The binder covered a patch on a molybdopterin oxidoreductase from Eubacteriales, whose sequence here may be a single domain. A helix with both charged and hydrophobic side chains formed one side of the patch, and a short strand and a largely hydrophobic loop formed the rest.

Target sequence: MKELICIVCPKGCHLKVDEENGCAVTGNGCPRGAEYGKNELLHPTRVLTSTVKVAGGLHRRLPVKTSAPIPKGMLFEAVRLLDEVRLEAPVKAGQVVVPNVLGTGADIVATRSMEKAR

Starting nanobody: QVQLVESGGGLVQAGGSLRLSCAASRSTDLIARMGWYRQAPGKQRELVADIFLYGTTNYADSVKGRFTIARDNAKNTAYLQMNSLKPEDTAVYYCNAQTVGYKNENLWGQGTQVTVSS

This is the structural model for those sequences.
Amino acid sequence: MKELICIVCPKGCHLKVDEENGCAVTGNGCPRGAEYGKNELLHPTRVLTSTVKVAGGLHRRLPVKTSAPIPKGMLFEAVRLLDEVRLEAPVKAGQVVVPNVLGTGADIVATRSMEKAR
Amino acid sequence: QVQLVESGGGLVQAGGSLRLSCAASRSTDLIARMGWYRQAPGKQRELVADIFLYGTTNYADSVKGRFTIARDNAKNTAYLQMNSLKPEDTAVYYCNAQTVGYKNENLWGQGTQVTVSS
């Protein structure tokens, strides 16, 4: 049984979703809340945080994240892709590392800057 | 310099098939994404299909079930199999590749005419 807050209306219903019973939803105040609860379990999303390799920088790897949540089922492939990415210092925080990763509409962006090694 | 070499277009009757190819002639950065866009006369360029390094694909709704994209990472080559072609598929098809690494670049082929006669 999973619990979540419905965001489809201002009421903010506390939903209970039974992932072991076809994602049946209770606690919803309207039919849209039931659909929302089912969709959240069936199509979960997450912000991915990871690292990529950097040449010529103060450190060998740079922290990155997705600019928005991406489908949970895509996290493994996103990490595999990131293992092949090689940046070169300098890098600025917020720099787009992989645009539109896996077609999700989200980018992989640097979360910190990295200067060139001296 | 990286160039995209396209082949496979032409004239075909409705219901027919074509296979487009796009090879990167020289690649110094990771090619994270390869795909095709198309532009019919008087219309905006639209994504047809793309494929990421480890096989995640995205398709326009208008081509799902009819077109299949694949890539051969050893050859830096993508293929678009176009089946059950319709007159509305008539367009110039542009290969596109997204590199990531030192410099993120969008690379474009010269375009290949596909004409589907009724």
């Amino acid at each position: 049984m999973k619990e979540l807050i419905c965001i489809v209306c201002p009421k903010g219903c506390h939903l209970k979703v039974d992932e072991e019973n076809g994602c049946a939803v209770t606690g919803n105040g309207c039919p849209r809340g039931a659909e929302y609860g089912k969709n959240e379990l069936l199509h979960p999303t997450r912000v991915l945080t990871s690292t990529v390799k950097v040449a010529g920088g103060l450190h060998r790897r740079l922290p990155v994240k997705t600019s928005a949540p991406i489908p949970k089922g895509m996290l493994f492939e996103a990490v595999r892709l990131l293992d092949e990415v090689r940046l070169e210092a300098p890098v600025k925080a917020g720099q787009v590392v992989v645009p539109n990763v896996l077609g999700t509409g989200a980018d992989i962006v640097a979360t910190r800057s990295m200067e060139k090694a001296r | 310099q990286v160039q995209l070499v396209e082949s496979g277009g032409g004239l075909v009757q409705a219901g027919g098939s074509l296979r487009l190819s796009c090879a990167a002639s020289r690649s110094t950065d990771l090619i994270a994404r390869m795909g095709w866009y198309r532009q019919a006369p008087g219309k905006q360029r639209e994504l047809v299909a793309d494929i990421f390094l480890y096989g995640t694909t995205n398709y326009a709704d208008s081509v799902k079930g009819r077109f299949t994209i694949a890539r051969d990472n050893a050859k830096n080559t993508a293929y678009l199999q176009m089946n059950s072609l319709k007159p509305e598929d008539t367009a110039v098809y542009y290969c596109n590749a997204q590199t990531v690494g030192y410099k993120n670049e969008n690379l474009w082929g010269q375009g290949t005419q596909v004409t589907v006669s009724s």

Residues are numbered sequentially along each chain, without an antibody numbering scheme. The nanobody's CDR2 lay against the target's helix around E77 to E84 and reached loop residues V101 to G103. CDR1 met target E84 and V85, while CDR3 met E88 and the stretch from V96 to P99.

Every structure and outcome here was computed, and none was measured in an assay. Each candidate carried one substitution in the nanobody and was compared with the reference, the best design up to that point.

## Candidate 1: position 104

The first substitution was N to Q at position 104 in CDR3, where the asparagine hydrogen-bonded to the backbone of target V96 and V97. Predicted binding was greatly reduced, and the starting design remained the reference. The complex could not be modelled with confidence. Glutamine carries the same amide one carbon farther out, so the reach of that group probably mattered.

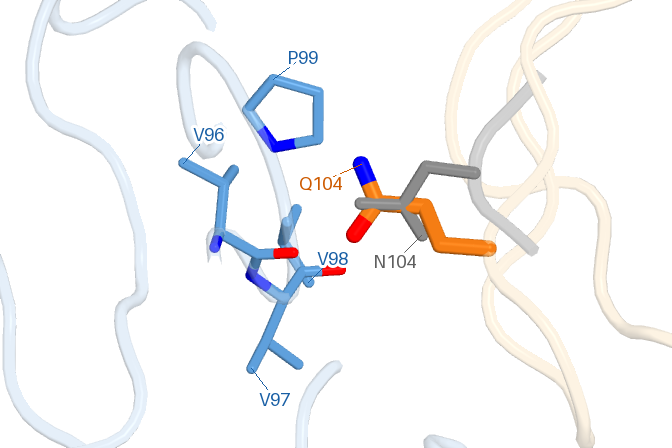
N to Q at position 104 near target V96 to P99, with the old side chain gray, the new one orange and the target's residues blue. Only one of the repeated predictions is pictured each time, with dashes for its possible hydrogen bonds; the description keeps to bonds found in a majority of the models.

## Candidate 2: position 55

In CDR2, G55 made a hydrogen bond through its backbone to target E77. With G to N at position 55, predicted binding was weaker, and the glycine was kept. The bond survived, so the contacts did not explain the loss. The turn may have preferred glycine's conformational freedom.

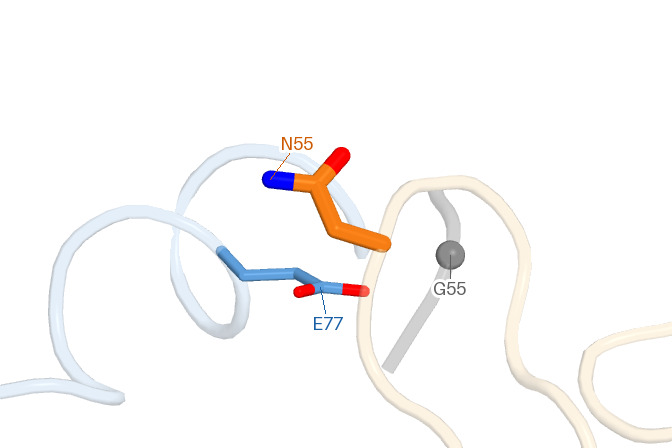
G to N at position 55, with target E77.

## Candidate 3: position 32

A to R at position 32 replaced a CDR1 alanine that only grazed target L81. Predicted binding fell sharply, and the substitution was dropped. No reliable arrangement of the two proteins emerged. A long, charged side chain probably had too little room beside this hydrophobic part of the target.

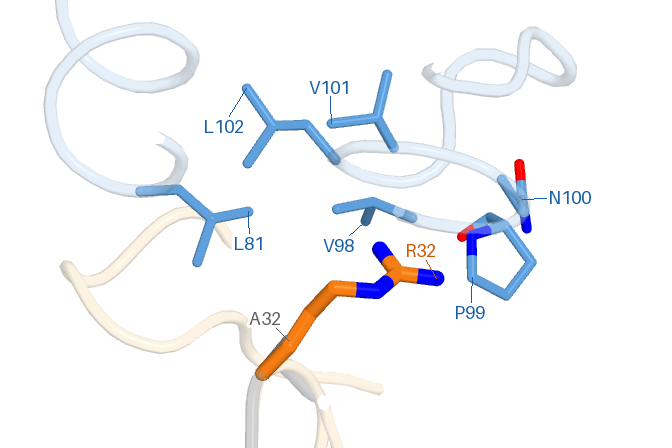
A to R at position 32, laid onto the earlier design's pose, with target L81 and V98 to L102.

## Candidate 4: position 101

The nanobody's G101, in CDR3, lay in faint contact with target R86 and L87. G to A at position 101 made predicted binding much weaker and was not kept. The binder's placement became uncertain, suggesting that even a methyl group crowded the strand or disturbed a loop shape that needed glycine.

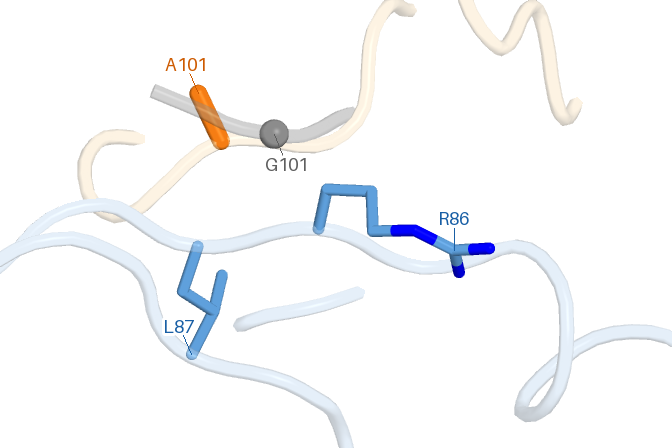
G to A at position 101, with target R86 and L87.

## Candidate 5: position 54

Y to D at position 54 changed a CDR2 tyrosine that rested against target E77, R80, L81 and E84 and hydrogen-bonded to E84. Predicted binding was strongly reduced, so the tyrosine stayed. The model found no dependable binding position. Aspartate removed the broad ring and put a negative charge near the helix's glutamates, and either could have been costly.

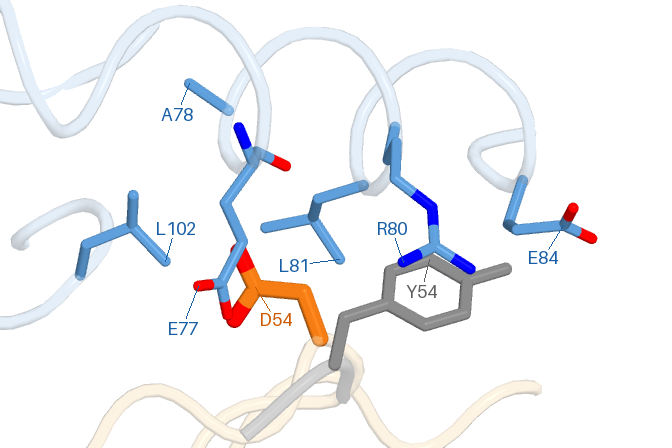
Y to D at position 54, laid onto the earlier design's pose, with target E77, R80, L81 and E84.

## Candidate 6: position 54

Y to L at position 54 replaced the same tyrosine, which spanned the target helix from E77 to E84. The result was far weaker predicted binding, and the reference stood. Here too the complex was poorly defined. Hydrophobicity alone was apparently insufficient, perhaps because branched leucine could not cover the helix as a flat ring did.

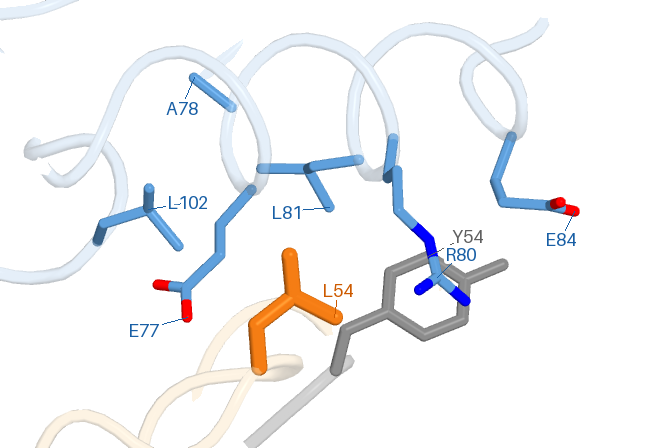
Y to L at position 54, with target E77, R80, L81 and E84.

## Candidate 7: position 56

T56 in CDR2 hydrogen-bonded to target E77 through both backbone and side chain, and leaned on target L102. After T to V at position 56, predicted binding was much reduced, and the substitution was set aside. No trustworthy pose was obtained. Valine is shaped like threonine but lacks its hydroxyl, which suggested that E77 needed a polar partner here.

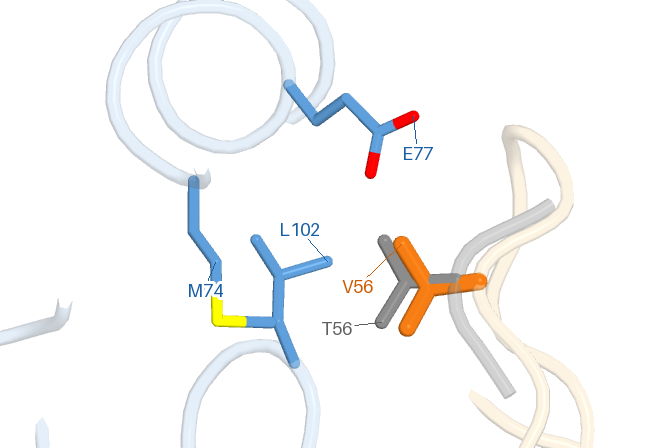
T to V at position 56, with target M74, E77 and L102.

## Candidate 8: position 56

T to R at position 56 exchanged the same threonine, with its bonds to target E77 and contact with L102. Predicted binding was improved, and this candidate became the reference.

R56 formed a salt bridge with E77 and lay along target M74 and E77. Elsewhere, the binder's N104 gained contact with target P99, while its F52 lost target V101 and its L53 lost target L81 and E84. Arginine probably suited the spot because it supplied both a charged partner for the glutamate and a long aliphatic stem for the methionine.

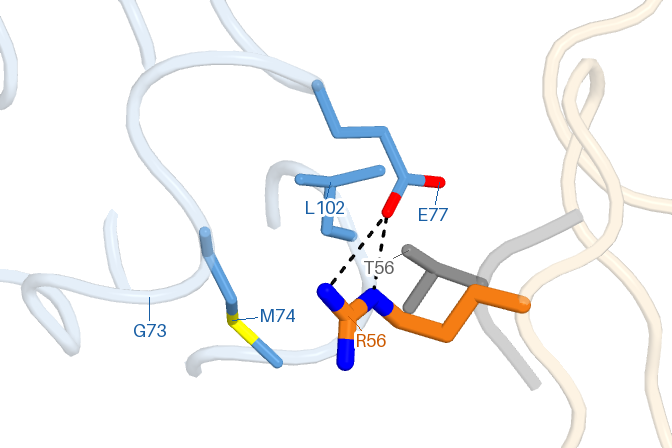
T to R at position 56, with target G73, M74, E77 and L102.

## Candidate 9: position 104

In the new reference, N104 hydrogen-bonded to the backbone of target V96 and touched P99. N to R at position 104 brought a large drop in predicted binding and was discarded. The prediction did not settle on a convincing complex. Arginine can donate hydrogen bonds, but it was probably too long to make them where asparagine did.

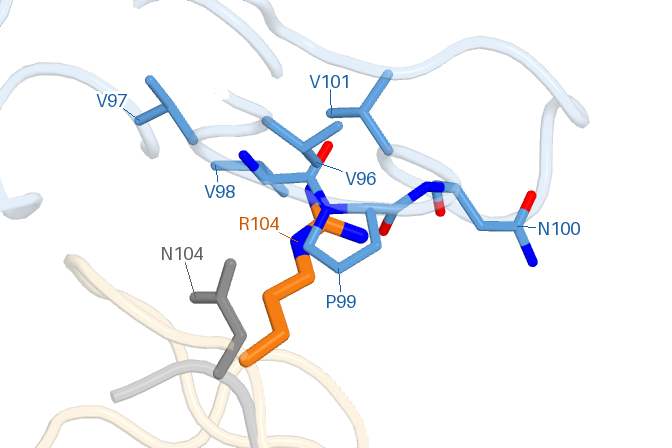
N to R at position 104, laid onto the earlier design's pose, with target V96 to V101.

## Candidate 10: position 98

Q to E at position 98 altered a CDR3 glutamine that was hydrogen-bonded to the backbone of target P99. Predicted binding was much weaker, and the glutamine was retained. The glutamate held no consistent contact with the target. A proline backbone offers only a carbonyl acceptor, so the likely cause was trading an amide donor for a carboxylate that could not donate.

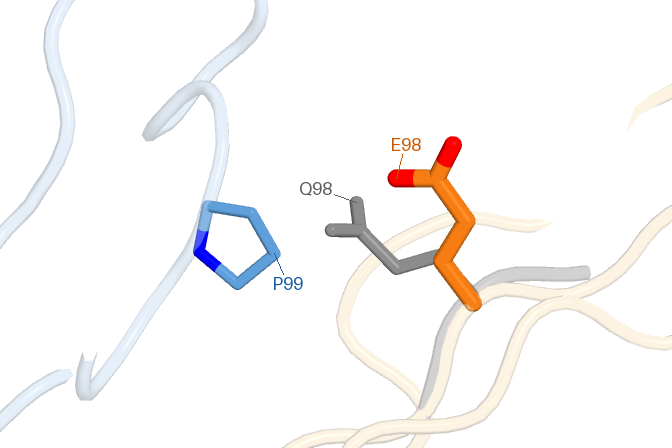
Q to E at position 98, with target P99.

## Candidate 11: position 52

The ring of F52 in CDR2 sat against target L102 and G103. F to Y at position 52 gave stronger predicted binding and joined R56 in the reference.

Y52 stayed against L102 and hydrogen-bonded to the backbone of G103, while the binder's Q98 gained packing against target P99. The hydroxyl probably helped by reaching a backbone group left accessible at the glycine, without sacrificing the ring's hydrophobic contact.

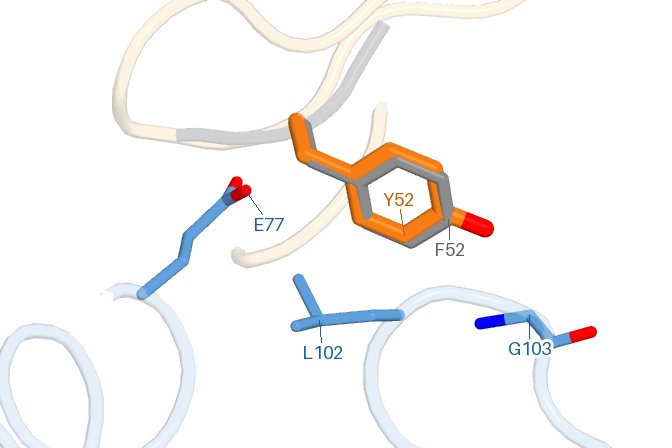
F to Y at position 52, with target E77, L102 and G103.

## Candidate 12: position 52

Y to R at position 52 replaced that tyrosine, which touched target L102 and bonded to the G103 backbone. Predicted binding was heavily reduced, and Y52 stayed. The binder could not be placed reliably. Hydrogen-bond donors on a flexible, charged chain apparently could not stand in for an aromatic ring beside the leucine.

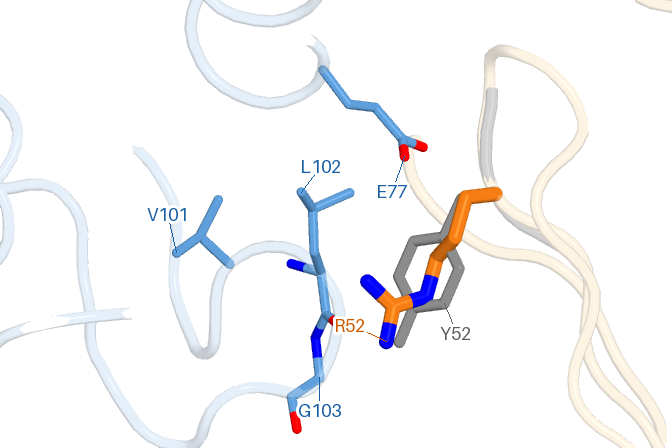
Y to R at position 52, laid onto the earlier design's pose, with target E77 and V101 to G103.

## Candidate 13: position 101

G to A at position 101 was tried on the reference carrying Y52 and R56, in which the glycine brushed target V85, R86, L87 and V97. As before, predicted binding was far weaker and glycine was kept. The complex was again uncertain, so the CDR2 changes had apparently not eased the constraint in CDR3.

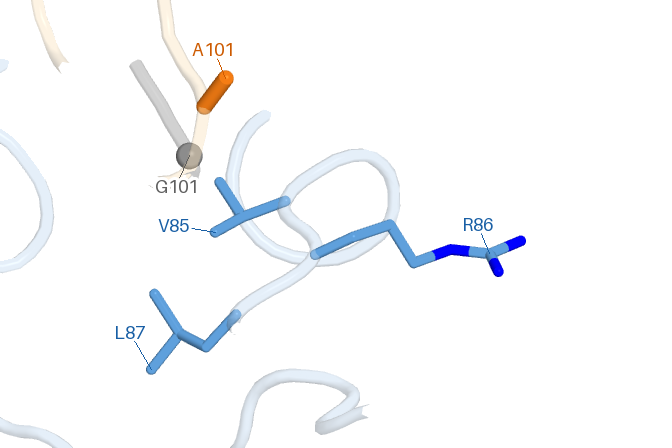
G to A at position 101, with target V85, R86 and L87.

## Candidate 14: position 104

With N to Y at position 104, an aromatic ring replaced the asparagine that bonded to the backbone of target V96 and V97 and touched P99. Predicted binding was greatly reduced, and the reference did not change.

Y104 kept the P99 contact but lost the hydrogen bonds. The binder's R56 bonded to the backbone of target L102, its V100 met target L81, and its G101 made a backbone-to-backbone bond with target R86. Packing was lost between R56 and target E77, and between Q98 and target P99. The bulky ring seemed to shift the interface without making up for the asparagine's bonds.

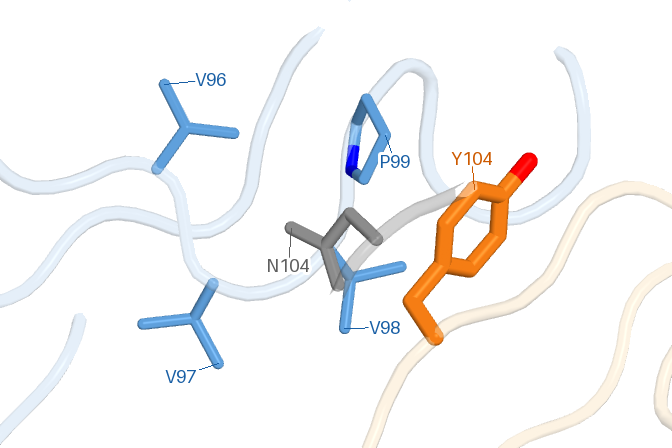
N to Y at position 104, with target V96 to P99.

## Candidate 15: position 104

N to G at position 104 removed the side chain that engaged target V96, V97 and P99. This left predicted binding much weaker, and N104 was retained. No well-supported pose was found. Since larger replacements had also fared badly, the position probably required a short amide that could meet the target backbone.

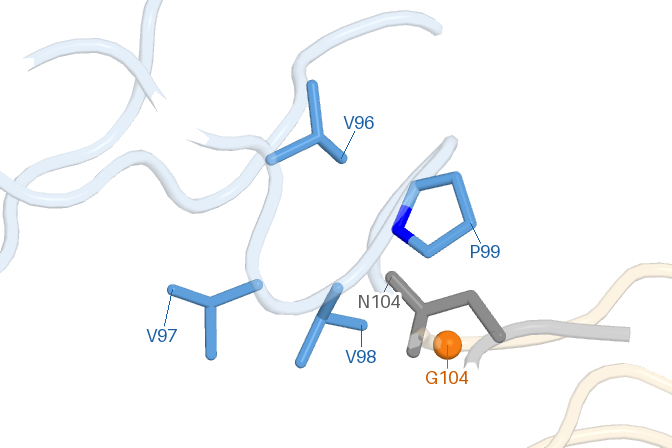
N to G at position 104, with target V96 to P99.

## Candidate 16: position 54

By this stage the binder's Y54 rested on target R80 and hydrogen-bonded to its backbone. Y to F at position 54 improved predicted binding and was carried forward with Y52 and R56.

F54 gave up the hydrogen bond and nestled against target R80 and L81. The binder's L53 regained contact with target E84, and its Y102 gained contact with target L87. Together with the aspartate and leucine results, this suggested that the ring was what mattered, and that it could sit closer to L81 without the hydroxyl.

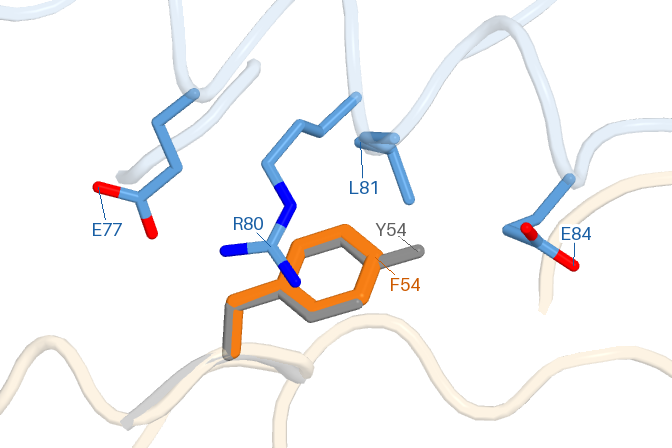
Y to F at position 54, with target E77, R80, L81 and E84.

## Candidate 17: position 30

L30 in CDR1 lay against target E84 and V85. L to F at position 30 was followed by far weaker predicted binding, so leucine stayed. F30 kept those contacts and reached target L81, while the binder's L53 gained target L81 and its V100 gained target V85. The added contacts did not explain the loss, though the larger ring may have strained the fit.

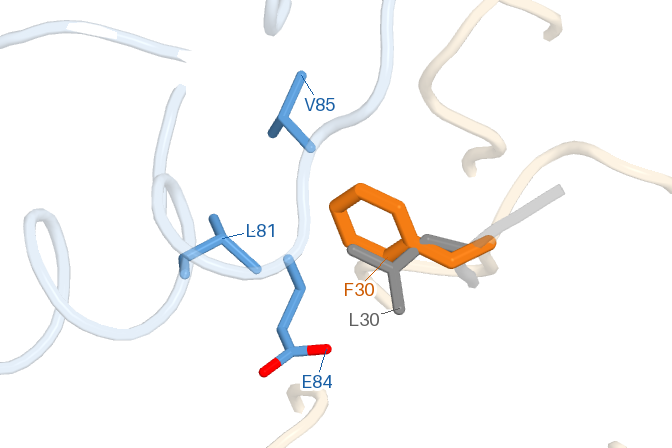
L to F at position 30, with target L81, E84 and V85.

## Candidate 18: position 101

G to D at position 101 put an acidic side chain where glycine lightly touched target V85, R86, L87 and V97. Predicted binding was sharply reduced, and the substitution was not adopted. The model gave no credible complex, despite the positive R86 nearby. As with alanine, lack of room or a need for glycine's flexibility was the likely reason.

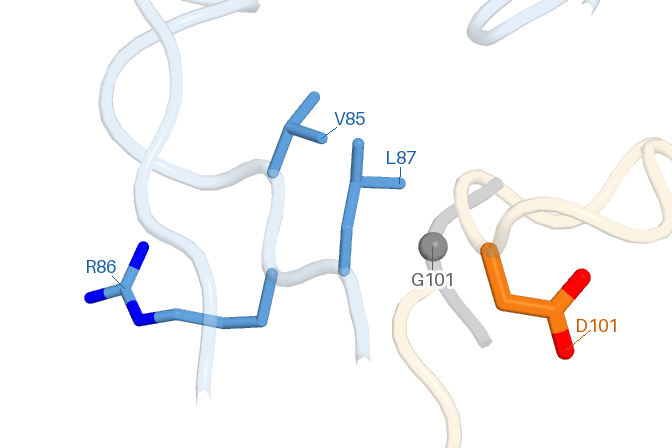
G to D at position 101, with target V85, R86 and L87.

## The resulting design and the target's preferences

Candidate 16 was the best design overall, combining T to R at position 56, F to Y at position 52 and Y to F at position 54. Its predicted binding was much stronger than that of the starting nanobody, and its interface was modelled with confidence.

Final nanobody: QVQLVESGGGLVQAGGSLRLSCAASRSTDLIARMGWYRQAPGKQRELVADIYLFGRTNYADSVKGRFTIARDNAKNTAYLQMNSLKPEDTAVYYCNAQTVGYKNENLWGQGTQVTVSS

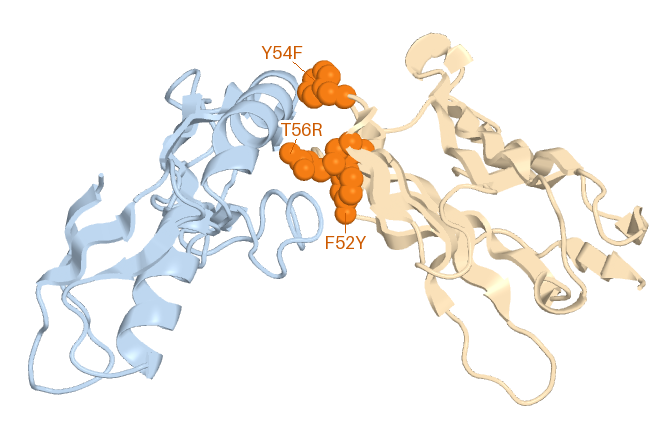
The whole final complex, with the target pale blue, the binder pale orange and the side chains that differ from the start as orange spheres.

In CDR2, the predictions favored arginine at 56 to pair with target E77 and cover M74, phenylalanine at 54 against target R80 and L81, and tyrosine at 52 to cover target L102 and bond to the G103 backbone. In CDR3, they favored asparagine at 104 for the backbone of target V96 and V97, and neutral glutamine at 98 beside target P99. The binder's L53, V100 and Y102 also contributed contacts, at target E84, V98 and R86 to E88 respectively, but were never varied.

Elsewhere the predictions favored the smaller original residues: glycine at binder positions 55 and 101, alanine at 32, and leucine at 30 against target E84 and V85. They argued against adding bulk at those sites, giving up the rings at 52 or 54, leaving target E77 without a polar partner at 56, placing an acid at 98, or exchanging the short amide at 104.